An exposed phenylalanine, set on a strand near several lysines, marked the binding site on the target, a prolyl-tRNA synthetase associated domain-containing protein from Hominibacterium faecale.

Target sequence: MTKQDARLGVYKVLDDLGVSYQIHEHQAFFTVAEADEKGYVLPGLNLKNLFIKNKRGPERYLVILDDHRKLDFKAFAKFTGWGNKVTFAGDDELMEYLGLTPGSVSPFGLINDLQHRVIVVLAKSIGQAAGDMTVNFHPNDNTATLSLTKNDFLKFLEHMGNTVIFEV

The starting design, a helical minibinder of 71 residues: MSPMEELLDKILKADDEEAKEYSKEYVKRRKAEADDLEELEDEILDEYSGQAQDGQPINRVQKWIEEFLNQ

Predicted starting complex, target first:
């Protein structure tokens, strides 16, 4: 399956939901520093997506946070439960759960999570943003970015049916 | 960028073979400076989470980091 085939799947789901979005094509970026150096910036929230696993349980998390933020793994582990340990999920699990490759992690990968096993954790900044604030995510293909409103993004998440947790 | 941040950037951009060797050096340097090795893994993961864009290219190296931490 090509990168273009992956993004077309995302567009079809959003179109079926009646969600408005804008498409921005660009070169692939693999680090925050690389995107910054090349001057690629869109209006709205600048977010990144991390696929995290509980080392001692079945839980898998898609953590969506501000682009320049670090995830506090010790604090996040405590959030998941007493005595738990968390780490990045492997490339094989990224493909299994979300149908994605490294560099293309996106909440739109939830279209491939047919059993709704992934728990979505949304950054505080997303919770605090106005409903019409623009959010930007790759359409499962890191050579494009979709812009849509926070409200439409939340509509997508509701349609997927995965558990969604807002960071406090 | 600090020398450790530069090394992490190299890990995230390198092919598998180079990334493995850079990861070994990264862990060696972090262990030499660490006061508490039990918390070191979380600190390394925190740093990786800060630099990766959609952010999972470091997933390929995480098992190497765990391996080298236990050496």

All structures and effects on binding were computed, not measured, and reflect how a predictive model judged the interface. Each design was made from, and compared with, the best one so far, called the reference.

The first change, K13R, replaced a lysine in binder helix 1 that only grazed target Thr31. In this variant, the predicted bond with the target was about as strong as in the reference. Arg13 lay against target Glu34 and formed a salt bridge with Glu37, but the change was not kept.

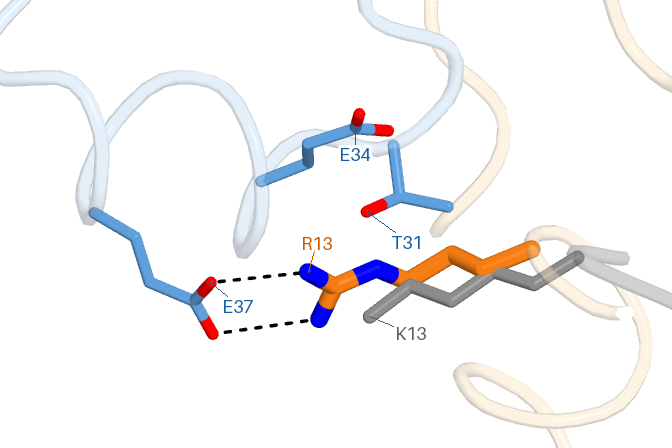
K13R near target Thr31, Glu34 and Glu37, with the old side chain gray, the new one orange and target residues blue. Dashes in these pictures mark polar contacts in a single prediction; the discussion ignores those that don't recur across predictions.

Q53L altered a binder loop, where Gln53 rested on target Phe30, Thr31 and Val32 and shared a backbone hydrogen bond with Phe30. Once it was made, the modelled interaction was preserved. Leu53 kept that bond and traded target Val32 for Phe29, apparently an even exchange.

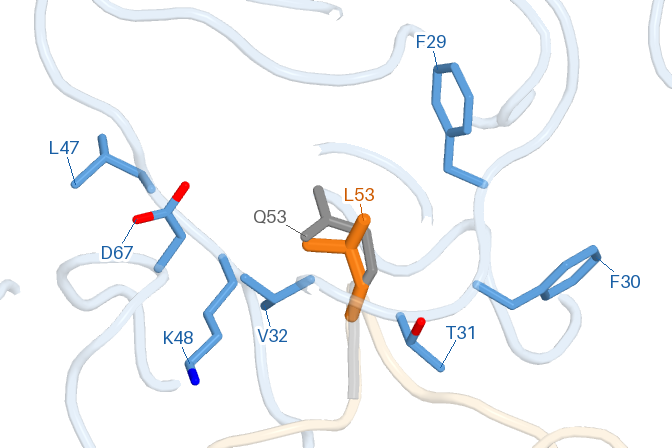
Q53L beside target Phe29, Phe30, Thr31 and Val32.

D9N removed a helix 1 charge that brushed target Thr31. The predicted consequence was preserved binding. Asn9 found no lasting partner, suggesting that this position contributed little.

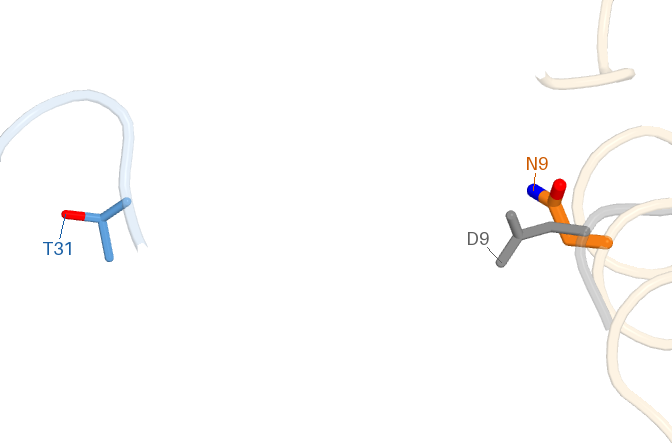
D9N near target Thr31.

S49N+P57A changed two binder helices. Ser49 in helix 3 hydrogen-bonded to target Lys48 and the Leu71 backbone, while Pro57 in helix 4 leaned on target Pro102. According to the prediction, the pair made the binder far worse at holding the target. No reliable pose emerged. Asparagine may have crowded the serine's niche, or losing proline may have loosened the local backbone.

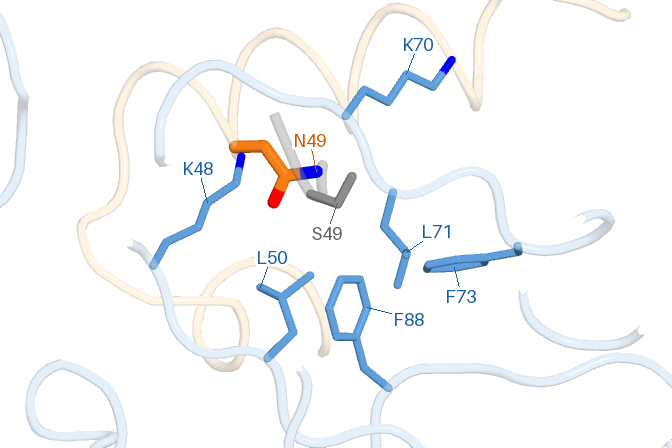
S49N among target Lys48, Leu71, Phe73 and Phe88.

Q53E put a charge on the loop residue lying across target Phe30, Thr31 and Val32. In the model, this variant seemed to bind about as strongly as the reference. Glu53 retained the backbone bond to target Phe30, which may explain why both glutamate and leucine were tolerated.

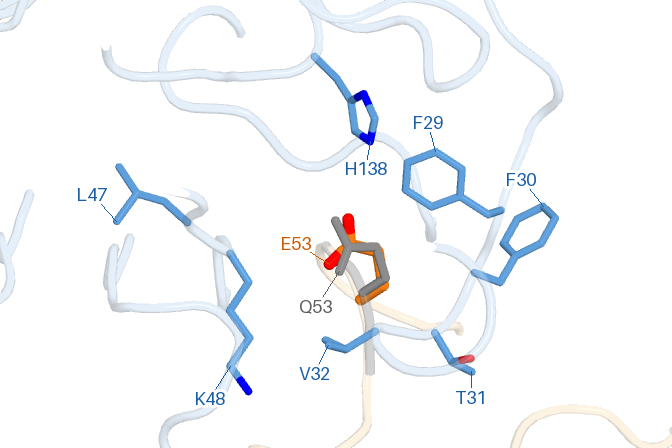
Q53E beside target Phe29, Phe30, Thr31 and Val32.

E39R+G50A affected helix 3, where Glu39 paired with target Lys74 and the Gly50 backbone bonded to target Lys48. In this variant, the computed bond with the target was far weaker than in the reference. The binder could not be placed with confidence. Repulsion from the reversed charge and crowding by the new methyl group were both plausible causes.

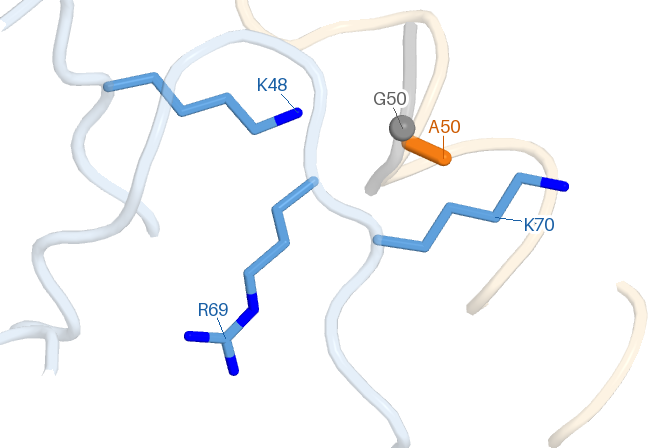
G50A, laid onto the earlier design's pose, near target Lys48, Arg69 and Lys70.

Q53L+G55N replaced the glutamine over target Phe30 to Val32 and a helix 4 glycine whose backbone bonded to that of target Asn49. Once both changes were made, the predicted interaction was greatly strengthened, and this design became the reference. Asn55 hydrogen-bonded to the backbones of target Phe51 and Ala89 and nestled against Phe51, Leu94 and Val105. Leu53 covered target Phe29 through Val32 and added a backbone bond to Asn49, while binder Asp54 shifted its side-chain bonds from target Asn49 to the Gly103 and Ser104 backbones. Since Q53L alone had been neutral, the gain probably required Asn55, alone or in concert with Leu53. An amide can both fill space and satisfy backbone groups beyond a glycine's reach.

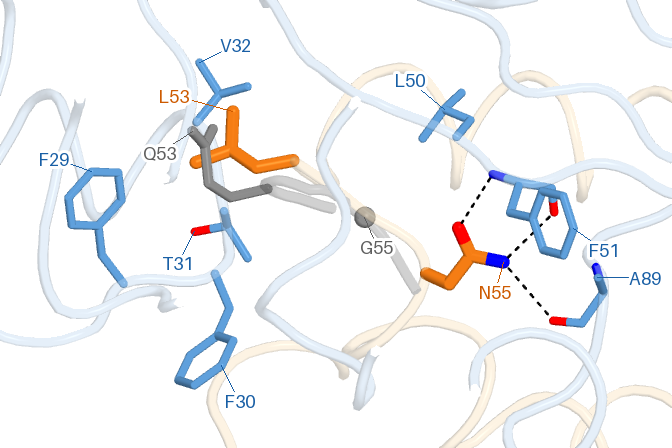
Q53L+G55N with target Phe29, Phe30, Val32, Phe51 and Ala89.

L12N made a helix 1 residue polar where it lightly touched target Thr31. The predicted consequence was greatly weakened binding. Asn12 had no stable target contact, binder Lys13 lost the salt bridge it made to target Glu37 in this reference, and binder Pro57 left target Phe30. The leucine may have held helix 1 in position.

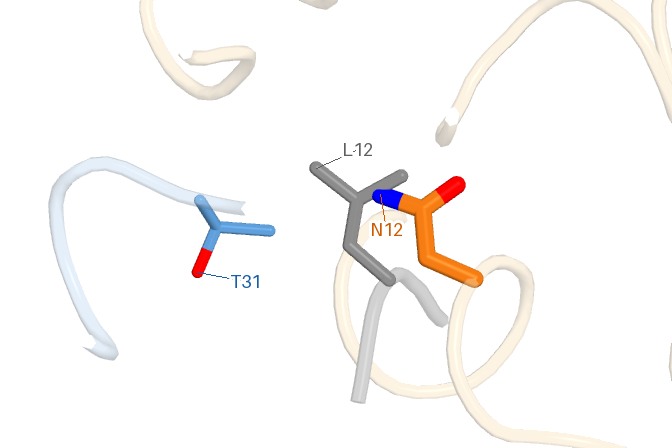
L12N near target Thr31.

Q51V changed the end of helix 3, where Gln51 bonded backbone to backbone with target Val32. According to the prediction, it made the binder no better or worse at holding the target. Val51 kept the bond and met target Thr31, perhaps offsetting the lost salt bridge between binder Glu47 and target Lys70.

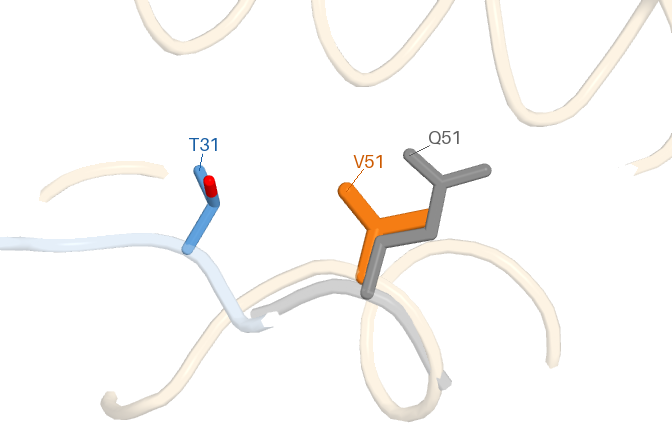
Q51V beside target Thr31.

K13L+E38K removed the lysine paired with target Glu37 and reversed a helix 3 charge at the fringe of target Lys85. In the model, this variant seemed to bind less strongly than the reference. Leu13 touched target Thr31, and Lys38 had no steady partner. Either the lost salt bridge or a positive charge near target Lys85 could have been responsible.

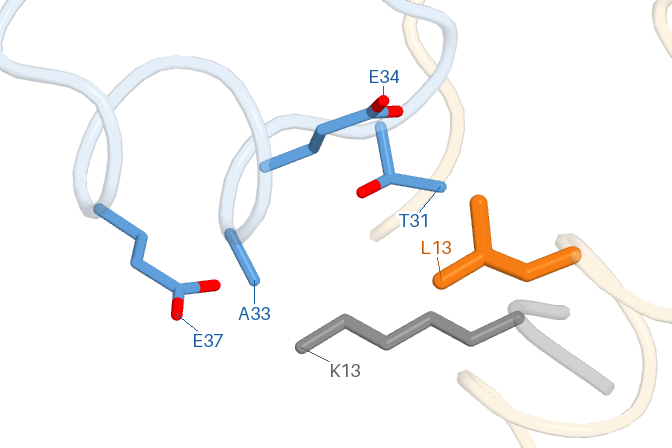
K13L near target Thr31, Ala33, Glu34 and Glu37.

E38D shortened the same acid that skimmed target Lys85. In this variant, the predicted bond was about as strong as in the reference, which stayed in place. Asp38 made a backbone hydrogen bond to that lysine, and retaining the charge may have sufficed here.

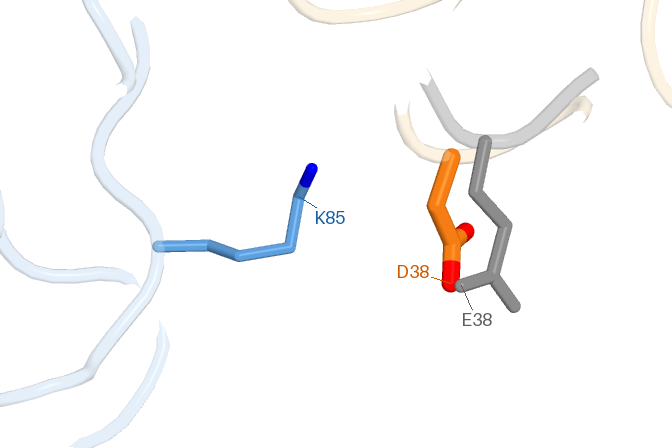
E38D near target Lys85.

K13R was then made in the Leu53 and Asn55 background, where Lys13 already paired with target Glu37. With this change, the modelled interaction was strengthened, and the design became the reference. Arg13 kept the salt bridge and also lay against target Glu34, while binder Tyr48 reached target Phe88. The broad guanidinium group probably suited this acidic helix. Yet the same arginine contacts had brought no gain in the starting design, so the benefit apparently depended on the rest of the interface.

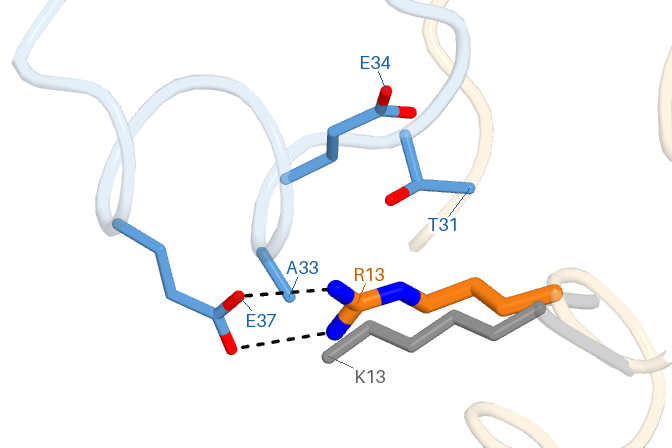
K13R beside target Thr31, Ala33, Glu34 and Glu37.

Q51V+P57G changed the glutamine bonded to the target Val32 backbone and the proline now resting on target Phe30. The predicted consequence was weakened binding. Val51 kept its backbone bond, but Gly57 made no lasting contact, and binder Glu47 parted from target Lys70. Losing the proline's surface and rigidity was a plausible cause, though Q51V had not been tried alone on this reference.

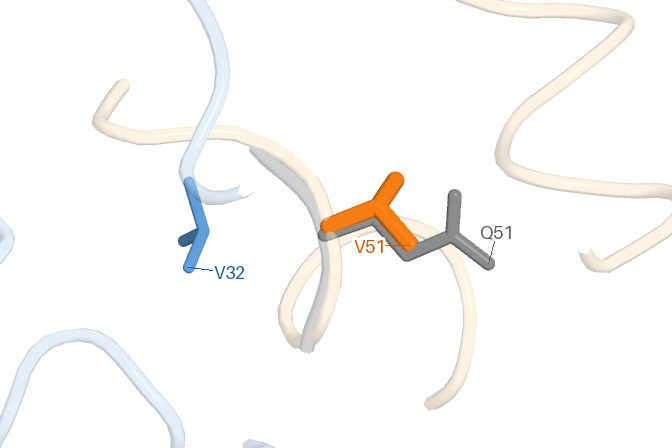
Q51V beside target Val32.

Q51V+A52L combined the same glutamine change with a larger residue at loop Ala52, which sat just within reach of target Phe30, Thr31, Val32, Lys48 and Leu50. According to the prediction, the pair made the binder far worse at holding the target. Leu52 contacted target Phe88, while binder Leu53 lost its packing on target Phe30 and binder Glu47 again lost target Lys70. The added bulk may have displaced the loop.

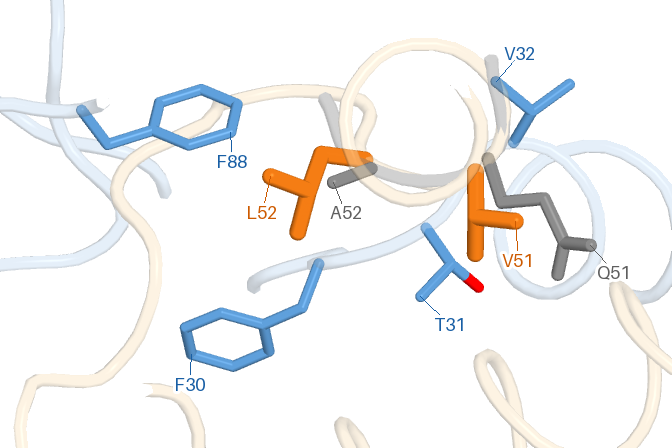
Q51V+A52L with target Phe30, Thr31, Val32 and Phe88.

A52L alone enlarged that lightly touching alanine while leaving Gln51 intact. In the model, this variant seemed to bind less strongly than the reference. Leu52 again met target Phe88, but binder Tyr48 lost that ring and binder Asn55 lost target Leu94, so leucine apparently competed with its neighbors. The milder loss suggested that Val51 had added to the damage in the pair.

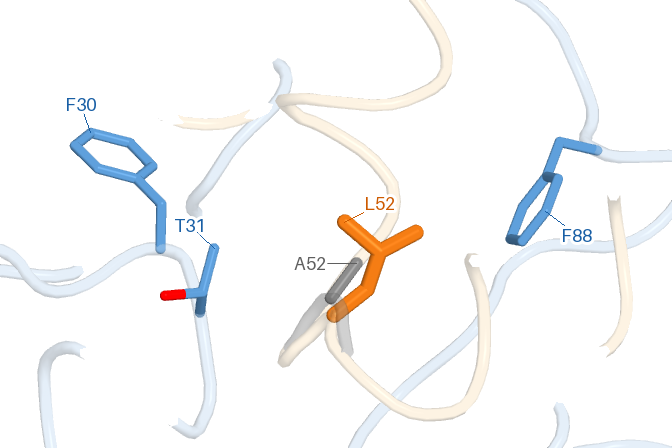
A52L near target Phe30, Thr31 and Phe88.

E38D was repeated with Arg13 present, again trimming an acid that hardly reached target Lys85. In this variant, the computed bond with the target was far weaker than in the reference. Asp38 had no steady contact, and the distant binder Asp54 lost its bonds to the backbones of target Gly103, Ser104 and Val105. That loss may have mattered, but local contacts did not explain why a previously neutral change should cause it.

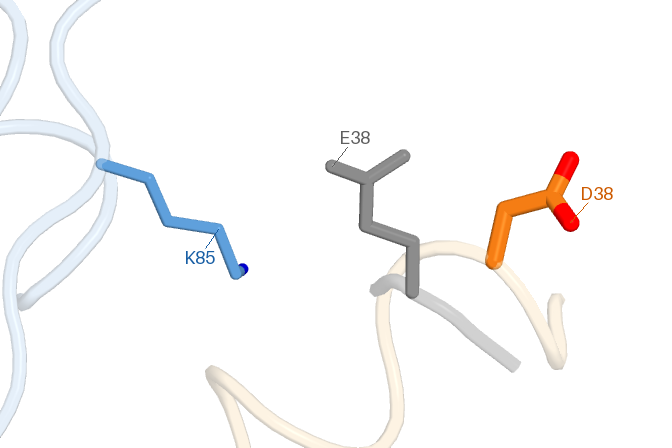
E38D beside target Lys85.

E39V replaced a helix 3 glutamate that no longer had a regular target partner. Once it was made, the predicted interaction was preserved. Val39 also stayed clear of the target, suggesting that this reference did not need the charge.

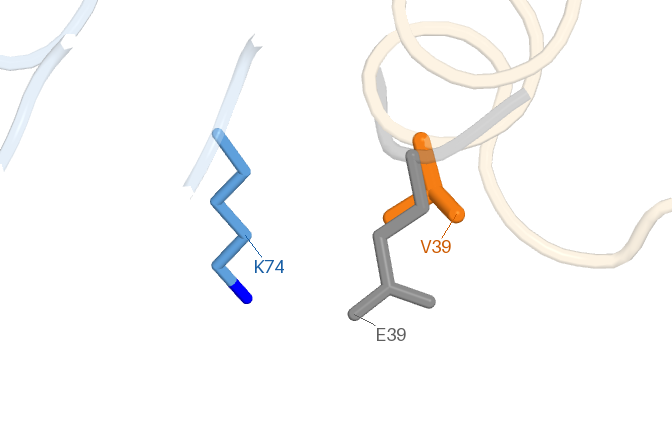
E39V near target Lys74.

D46L removed a helix 3 aspartate that lay against the like-charged target Asp72 and hydrogen-bonded to the Phe73 backbone. The predicted consequence was greatly weakened binding. Leu46 touched target Lys70, Leu71 and Asp72 but could not make that bond, and binder Leu45, Tyr48 and Ser49 each lost some packing. The hydrogen bond probably outweighed any repulsion between the acids.

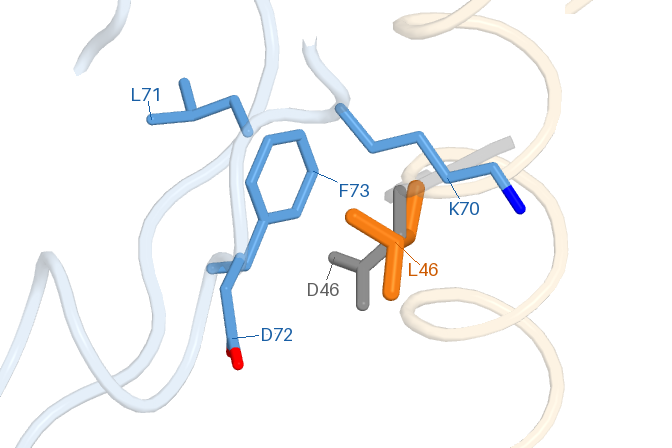
D46L among target Lys70, Leu71, Asp72 and Phe73.

The best design overall was K13R+Q53L+G55N, with a confidently modelled interface and far better predicted binding than the start.

Final sequence: MSPMEELLDKILRADDEEAKEYSKEYVKRRKAEADDLEELEDEILDEYSGQALDNQPINRVQKWIEEFLNQ

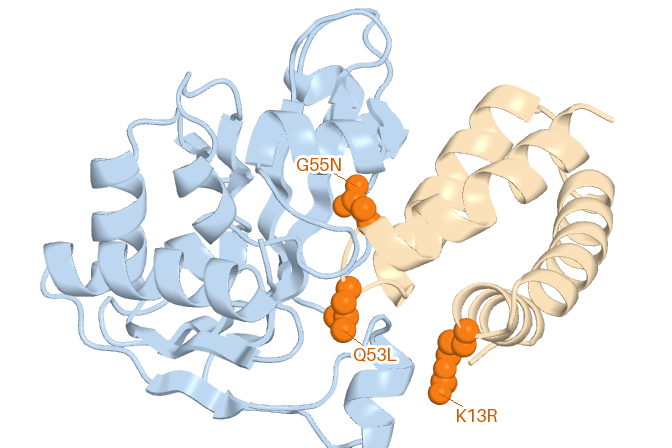
The final complex, with the target pale blue, the binder pale orange and the K13R+Q53L+G55N side chains as orange spheres.

The predictions favored a binder that met this target's exposed backbone with short polar side chains: Asp46 at target Phe73, Ser49 at target Leu71, Asp54 at target Gly103 to Val105, and Asn55 at target Phe51 and Ala89. Hydrophobic contacts surrounded these, with binder Leu45, Tyr48 and Ile58 on target Phe88, and binder Leu53 and Pro57 on target Phe30. Once Leu53 and Asn55 were present, arginine was preferred at binder position 13, facing target Glu34 and Glu37.

On the binder, the predictions also favored keeping Leu12, Glu38 and a small Ala52, despite their slight contacts, and disfavored trading Asp46 for leucine. Changes to Ser49, Gly50 and Pro57 warranted caution, although they were only tried in pairs. Positions 9, 39 and 51 each tolerated a single change, but tolerance in one reference did not guarantee it in the next.